# Tuning a minibinder against SecB, side chain by side chain

The target is the protein-export protein SecB from Liberibacter: MEKKQKQAFTILNQYIKDFSFESPNAPHCFFDIQNQQPTIKINVQVNANTISGADFDVILSFDIEAKNNDKVIFRLELAYSGILRILDCPQEHISQILFVECPQLLFPFVRQIISNTIRDGGFPPLVIDTIDFLKLFQQEKSLIKNKEGLMK

The starting design is an 89-residue minibinder: QEEEDEEEEEAIAEFFARFKEALKKARDSDGAVTLQMQAEFVRNPKDKDGNKLALRRISYSLEWDGKVITLEIERVNDKGKRVKVVPFQ

This is the structural model for those sequences.
């Protein structure tokens, strides 16, 4: 097998944990979107659960709602899970692996599922920009900067 | 503004310090910890390209030993004005 650098974690499996797509006002909603772009609200959630000493279940979840004038155009819910094993990692870095590195690896798969599903639902594709999980997880940025003599 | 950013960083650091402590205890006892980060994005109504999403709110919660601790940070309210961190509940 190929040689690799020591890495903090291995993804043992990844899978769709929960998935739904609804367009409750179809087919009439298609007329509404011709005149006005829908408002999009996206909730992104990362859950990390311990399975055993070194193993974790990390769930990257999306809840996407598109509306025009309080009328639902579509609703998409996706929970996408990765099972990962973390070995030889300082305790202080485990949260960054769970909330930054693992979600970053899972996101491309989630992004493709979301994009394809919305397109198959008959709507223009929704392009979700790359989410910077590091910026969302600000505490680990402070630890990485090593707050030594720069205390502001 | 710089003082508000420092208070936000301290609240986040305290939350994750509690998470690290809970995770250590859970691993020592084969217990379970659930940590959640949630971010709400909305499409900017004035962006005619329709592709840019703005972070509206982010929250963190920790569930351990039947207790839930939540930290919520609202970045922009419905009026487009930055707001401060919501303390632990």
């Amino acid at each position: 097998m190929e040689k690799k650098q020591k890495q903090a974690f291995t993804i043992l499996n990844q899978y769709i944990k929960d998935f739904s797509f609804e367009s409750p006002n179809a087919p009439h909603c298609f007329f509404d979107i011709q005149n006005q772009q829908p408002t999009i609200k996206i909730n992104v959630q990362v859950n990390a659960n311990t399975i055993s000493g070194a193993d974790f279940d990390v769930i990257l979840s999306f809840d996407i709602e598109a509306k025009n004038n309080d009328k639902v155009i579509f609703r998409l819910e996706l929970a996408y899970s990765g099972i990962l094993r973390i070995l030889d990692c300082p305790q202080e870095h485990i949260s960054q692996i769970l909330f930054v590195e693992c979600p970053q690896l899972l996101f491309p798969f989630v992004r493709q599922i979301i994009s394809n599903t919305i397109r198959d639902g008959g709507f223009p594709p929704l392009v979700i920009d790359t989410i910077d999980f590091l910026k969302l997880f600000q505490q680990e940025k402070s630890l990485i900067k090593n707050k030594e003599g720069l205390m502001k | 503004q710089e003082e508000e950013d420092e208070e936000e960083e301290e609240a986040i650091a305290e939350f994750f310090a509690r998470f690290k402590e809970a995770l250590k205890k859970a691993r020592d006892s084969d217990g379970a910890v659930t940590l959640q980060m949630q971010a709400e994005f909305v499409r900017n109504p004035k962006d005619k390209d329709g592709n840019k999403l703005a972070l509206r709110r982010i929250s963190y919660s920790l569930e351990w030993d039947g207790k839930v601790i939540t930290l919520e940070i609202e970045r922009v309210n419905d009026k487009g004005k930055r707001v401060k961190v919501v303390p632990f509940q």

The binder's first strand pairs with the target strand running from Ile40 to Thr50. Its first helix and second strand lie against a neighboring, largely helical surface that includes the target's Ser95, Phe99, Leu136 and Phe137.

All structures and outcomes here come from computer prediction, with nothing measured in the lab. Each design mutates the running best, initially the starting sequence, and is compared with it.

## Design 1: A13Q and R43L

The binder's Ala13 has no consistent target contact. Its Arg43 hydrogen-bonds to the target's Gln37 and Pro38, and both rests against and pairs backbones with Ile40.

Predicted binding is essentially unchanged, so the starting design stays. Gln13 finds no partner, and Leu43 retains only the backbone pairing, suggesting that the arginine side chain contributes little.

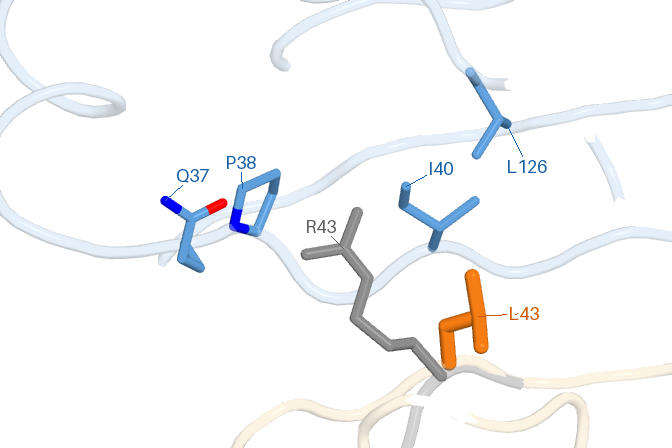
R43L beside the target's Gln37, Pro38 and Ile40, with the old side chain gray, the new one orange and target residues blue. In every panel, a dashed line is a polar contact in that particular model; only those that persist from model to model count as bonds in the text.

## Design 2: F19M and Q38L

On the binder's helix, Phe19 touches the target's Ser95. On its first strand, Gln38 hydrogen-bonds to the target's Asn43.

The pair underperforms badly in silico and is discarded. The model cannot place this binder reliably, leaving no new contacts to read. Leucine cannot make glutamine's side-chain hydrogen bond, but either mutation could be responsible.

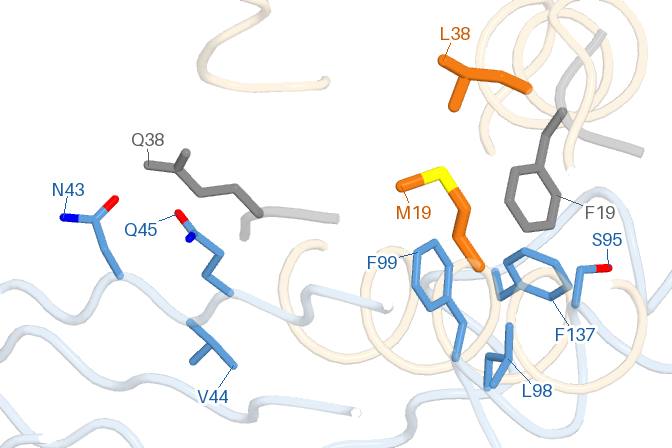
Q38L and F19M, overlaid on the earlier design's pose, near the target's Asn43, Gln45, Ser95 and Phe99.

## Design 3: E40N and Y60F

The binder's Glu40 forms a salt bridge with the target's Lys41 and touches Asn43. Its Tyr60 hydrogen-bonds to the backbone of the target's Leu136.

Predicted binding is improved, making this the running best. Asn40 only grazes the target, while Phe60 settles against Phe99, Leu136 and Phe137. That hydrophobic patch plausibly prefers a ring without a hydroxyl, though the two mutations' effects cannot be separated.

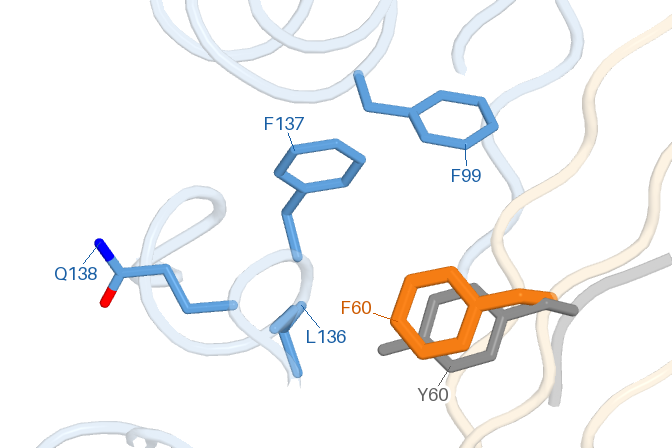
Y60F with the target's Phe99, Leu136 and Phe137.

## Design 4: F19M

In the running best, the binder's Phe19 sits against the target's Ser95 and Phe99.

Methionine here outperforms by a wide margin in silico and is carried forward. Met19 touches the target's Ser95 and Phe137, while the binder's Leu23 gains contacts with Gln91 and Ser95, and its Phe60 with Gln139. A flexible side chain may let the helix seat better than a rigid ring does. This also casts suspicion on Q38L in design 2, although the background has since changed.

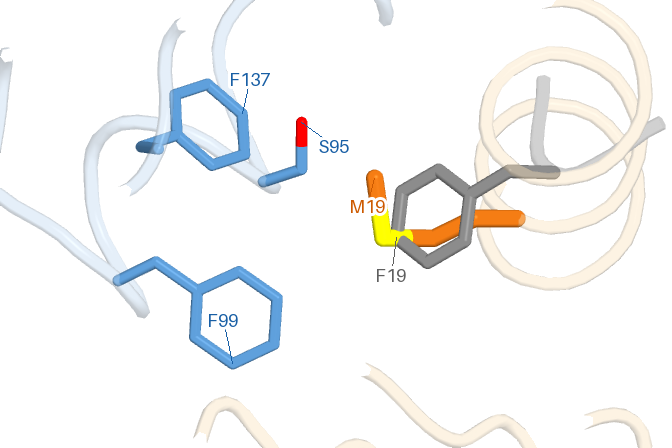
F19M among the target's Ser95, Phe99 and Phe137.

## Design 5: K24M and A39G

The binder's Lys24 leans on the target's Gln91. Its Ala39 pairs backbones with the target's Val44 and touches Leu136.

Predicted binding is reduced, and both mutations are dropped. Met24 still reaches Gln91, and Gly39 keeps the pairing but loses Leu136. The binder's Phe60 and Ile73 also lose the target's Gln139. Glycine may loosen the strand, or methionine may suit its polar neighbor poorly.

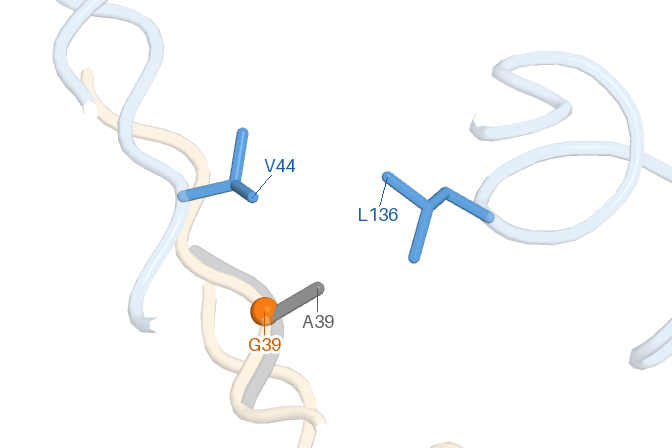
A39G next to the target's Val44 and Leu136.

## Design 6: K24Q

This mutation also replaces the binder's Lys24, which touches the target's Gln91.

The design performs about the same in silico, and lysine stays. Gln24 makes the same contact, so the positive charge appears unnecessary.

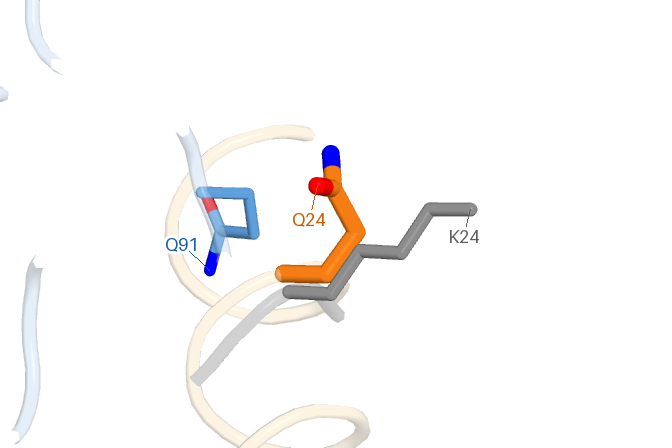
K24Q alongside the target's Gln91.

## Design 7: L53F and I58L

The binder's loop residue Leu53 touches the target's Ile42. Ile58, on its second strand, contacts the target's Leu136 and Gln139.

This design outperforms in silico and becomes the running best. Phe53 spans the target's Ile40, Ile42 and Met151, while Leu58 keeps only Leu136. The binder's Asn44 also gains a hydrogen bond to the target's Thr39, though a few contacts elsewhere disappear. A larger ring covering more hydrophobic surface is a reasonable explanation, but I58L may contribute.

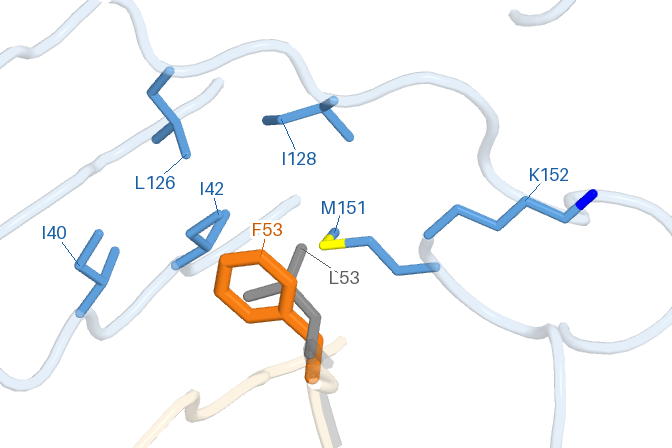
L53F with the target's Ile40, Ile42 and Met151.

## Design 8: E8R and D30N

The binder's Glu8 just brushes the target's Lys141, and its Asp30 is similarly marginal near Ser52 and Gly53.

Predicted binding holds about level, and neither mutation is kept. Arg8 grazes the target's Ile144, and Asn30 hydrogen-bonds to the Gly53 backbone. At the rim, such a bond may merely replace one with water.

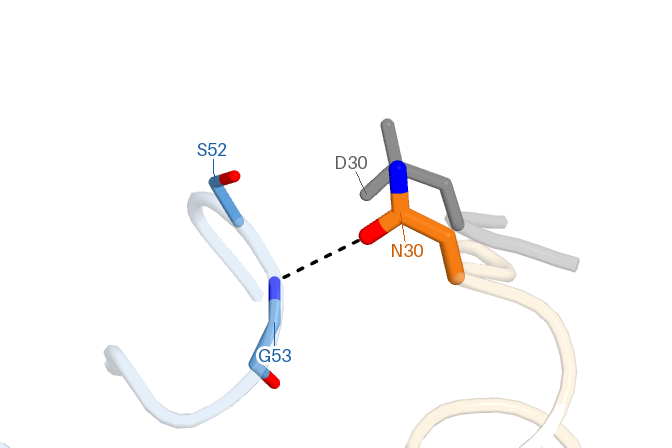
D30N near the target's Ser52 and Gly53.

## Design 9: D78E

Asp78 lies in a binder loop with no lasting target contact.

The mutation makes no real difference in silico and is left behind. The longer Glu78 only skims the target's Lys41, probably too loosely for their opposite charges to matter.

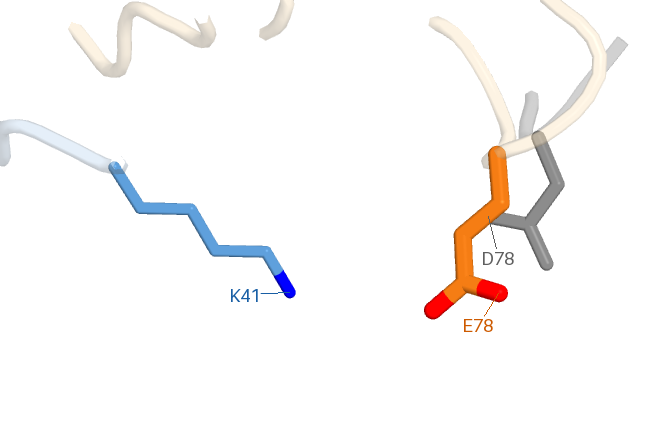
D78E and the target's Lys41.

## Design 10: Q36V and N44Q

The binder's Gln36 touches and hydrogen-bonds to the target's Asn47. Its Asn44 does likewise with the target's Thr39.

Predicted binding is about the same, so the running best stands. Val36 lies against the target's Gln45 and Asn47, and Gln44 stays on Thr39, but both hydrogen bonds are gone. They may be dispensable, or valine's preference for strands may compensate.

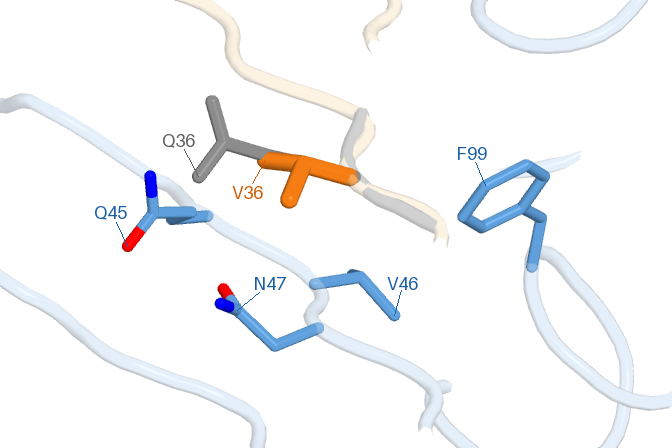
Q36V beside the target's Gln45 and Asn47.

## Design 11: V42I

Val42, on the binder's first strand, rests against the target's Lys41.

Isoleucine roughly ties in silico and is not adopted. It reaches the target's Thr39 as well as Lys41, but an extra carbon against these polar residues probably buries little.

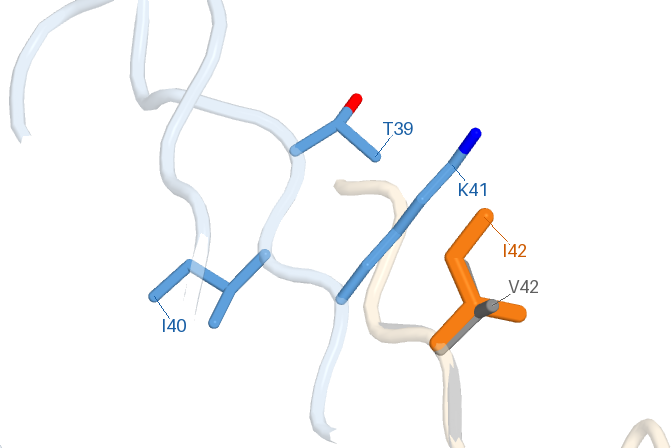
V42I with the target's Thr39 and Lys41.

## Design 12: L35F and P45R

The binder's Leu35 pairs backbones with the target's Ala48 and touches Phe99. Its loop residue Pro45 lies against the target's Gln37 and Pro38.

Predicted binding falls sharply, and the design is set aside. Phe35 keeps leucine's contacts, while Arg45 retains only Gln37. The binder's Phe60 loses the target's Phe99, and its Asn44 loses the hydrogen bond to Thr39. The added ring may crowd the hydrophobic patch, removing proline may slacken the loop, or both.

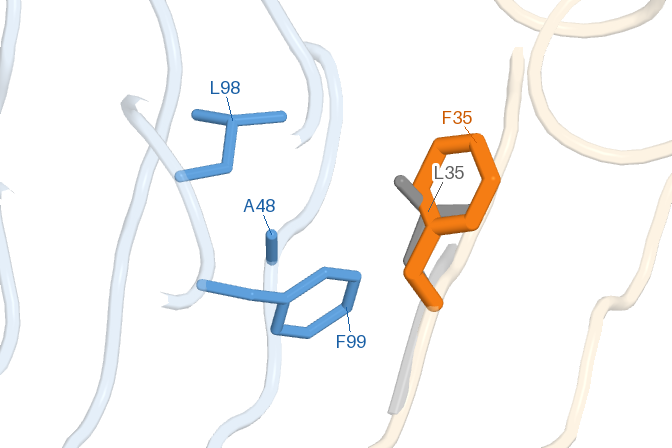
L35F near the target's Ala48, Leu98 and Phe99.

## Design 13: K24F and L55Q

The binder's Lys24 touches the target's Gln91, and its Leu55 sits against the target's Lys147 and Leu150.

The combination underperforms in silico and goes no further. Phe24 stays on Gln91, while Gln55 gives up leucine's contacts for a hydrogen bond to Gln139. The binder's Phe16 and Leu23 also lose the target's Phe137 and Phe56, respectively. Lost hydrophobic packing is a plausible cause, although this design, like design 5, also puts a nonpolar residue at binder position 24.

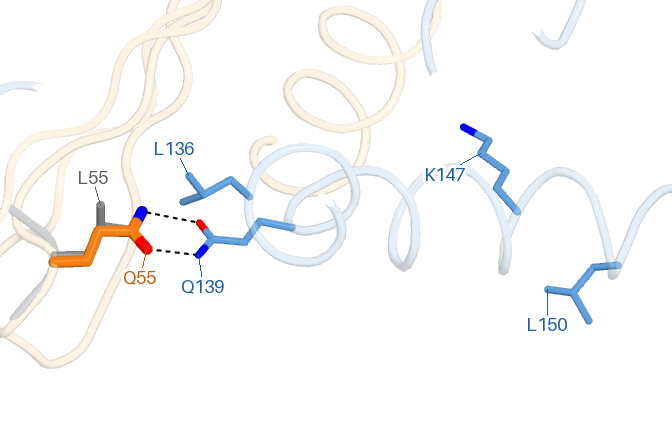
L55Q among the target's Gln139, Lys147 and Leu150.

## Design 14: K24Q and R43K

The binder's Lys24 contacts the target's Gln91, while its Arg43 now only pairs backbones with the target's Ile40.

Predicted binding hardly moves, and the running best remains. Both replacements preserve those contacts. As with leucine in design 1, the backbone seems to do the work at binder position 43.

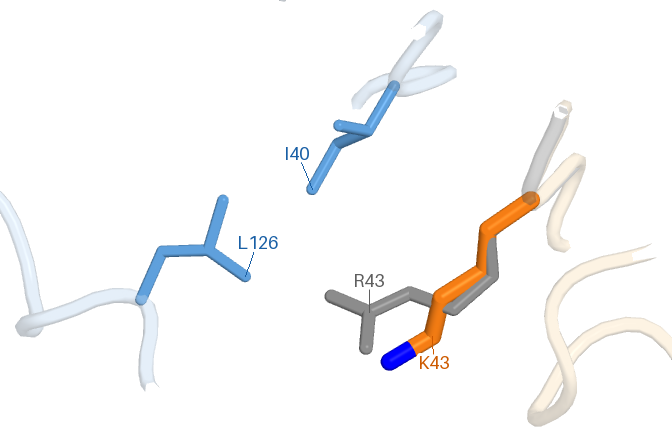
R43K next to the target's Ile40 and Leu126.

## Design 15: E9Q and A39G

The binder's Glu9 has only a glancing contact with the target's Lys141. Its Ala39 pairs with the target's Val44 and touches Leu136.

The result in silico is about even, and neither mutation is retained. Gln9 hydrogen-bonds to the backbone of the target's Gln139 and Lys141 and touches Glu140, while Gly39 again loses Leu136. A gain may offset a loss, or glycine may be tolerated, which would implicate K24M in design 5.

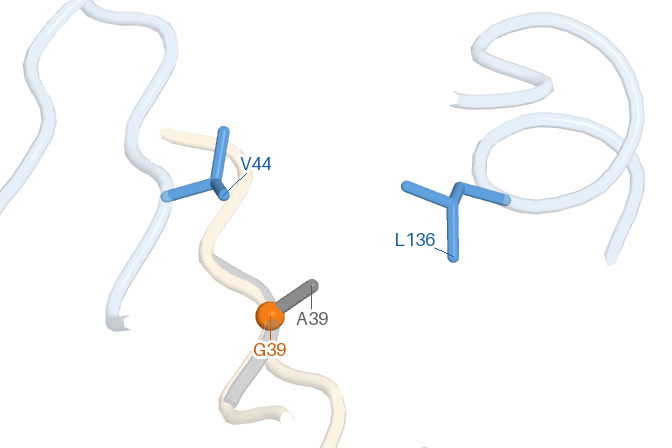
A39G with the target's Val44 and Leu136.

## Design 16: Q38E and F53Y

The binder's Gln38 hydrogen-bonds to the target's Asn43 and lies against Gln45. Its Phe53 covers the target's Ile40, Ile42 and Met151.

Predicted binding is effectively unchanged, so the running best stays. Both new residues keep these contacts. Unlike leucine in design 2, glutamate can still hydrogen-bond to Asn43, and tyrosine's hydroxyl apparently finds room.

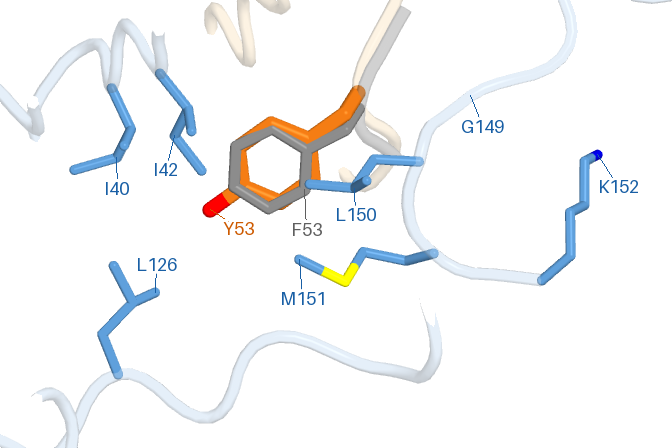
F53Y against the target's Ile40, Ile42 and Met151.

## What SecB wants from a binder

The overall best is design 7, which carries F19M, E40N, L53F, I58L and Y60F. It far outperforms the start in silico, with a confidently predicted interface.

Its sequence is: QEEEDEEEEEAIAEFFARMKEALKKARDSDGAVTLQMQANFVRNPKDKDGNKFALRRLSFSLEWDGKVITLEIERVNDKGKRVKVVPFQ

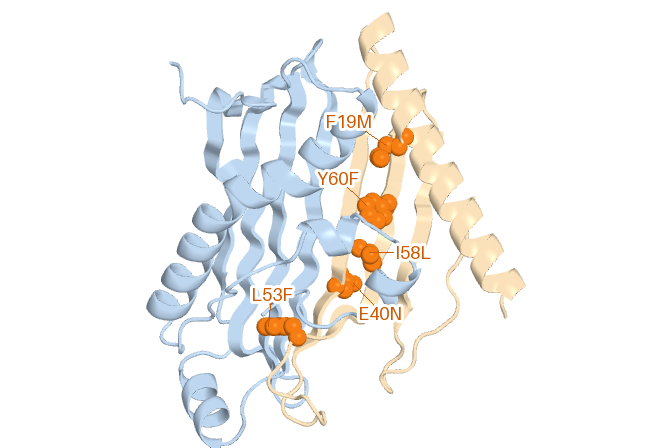
The final complex, with the target pale blue, the binder pale orange and side chains that differ from the start as orange spheres.

The predictions favor backbone pairing between binder residues 33 to 43 and the target's strand, backed by hydrophobic side chains. The binder's Leu35, Met37, Phe41, Leu58 and Phe60 together cover the target's Phe99, Leu136 and Phe137. Methionine at binder position 19, against the target's Ser95, is the only gain traced to a single mutation.

With less certainty, they favor an aromatic ring at binder position 53, leucine at 55, a hydrogen-bonding side chain at 38 and a long polar one at 24. Binder positions 36, 42, 43 and 44 tolerate the substitutions tried, and added contacts at the rim bring no clear predicted benefit.

The changes to avoid come from pairs, so individual blame is uncertain: leucine at binder position 38, phenylalanine at 35 with arginine replacing Pro45, glutamine at 55, and hydrophobic residues at 24.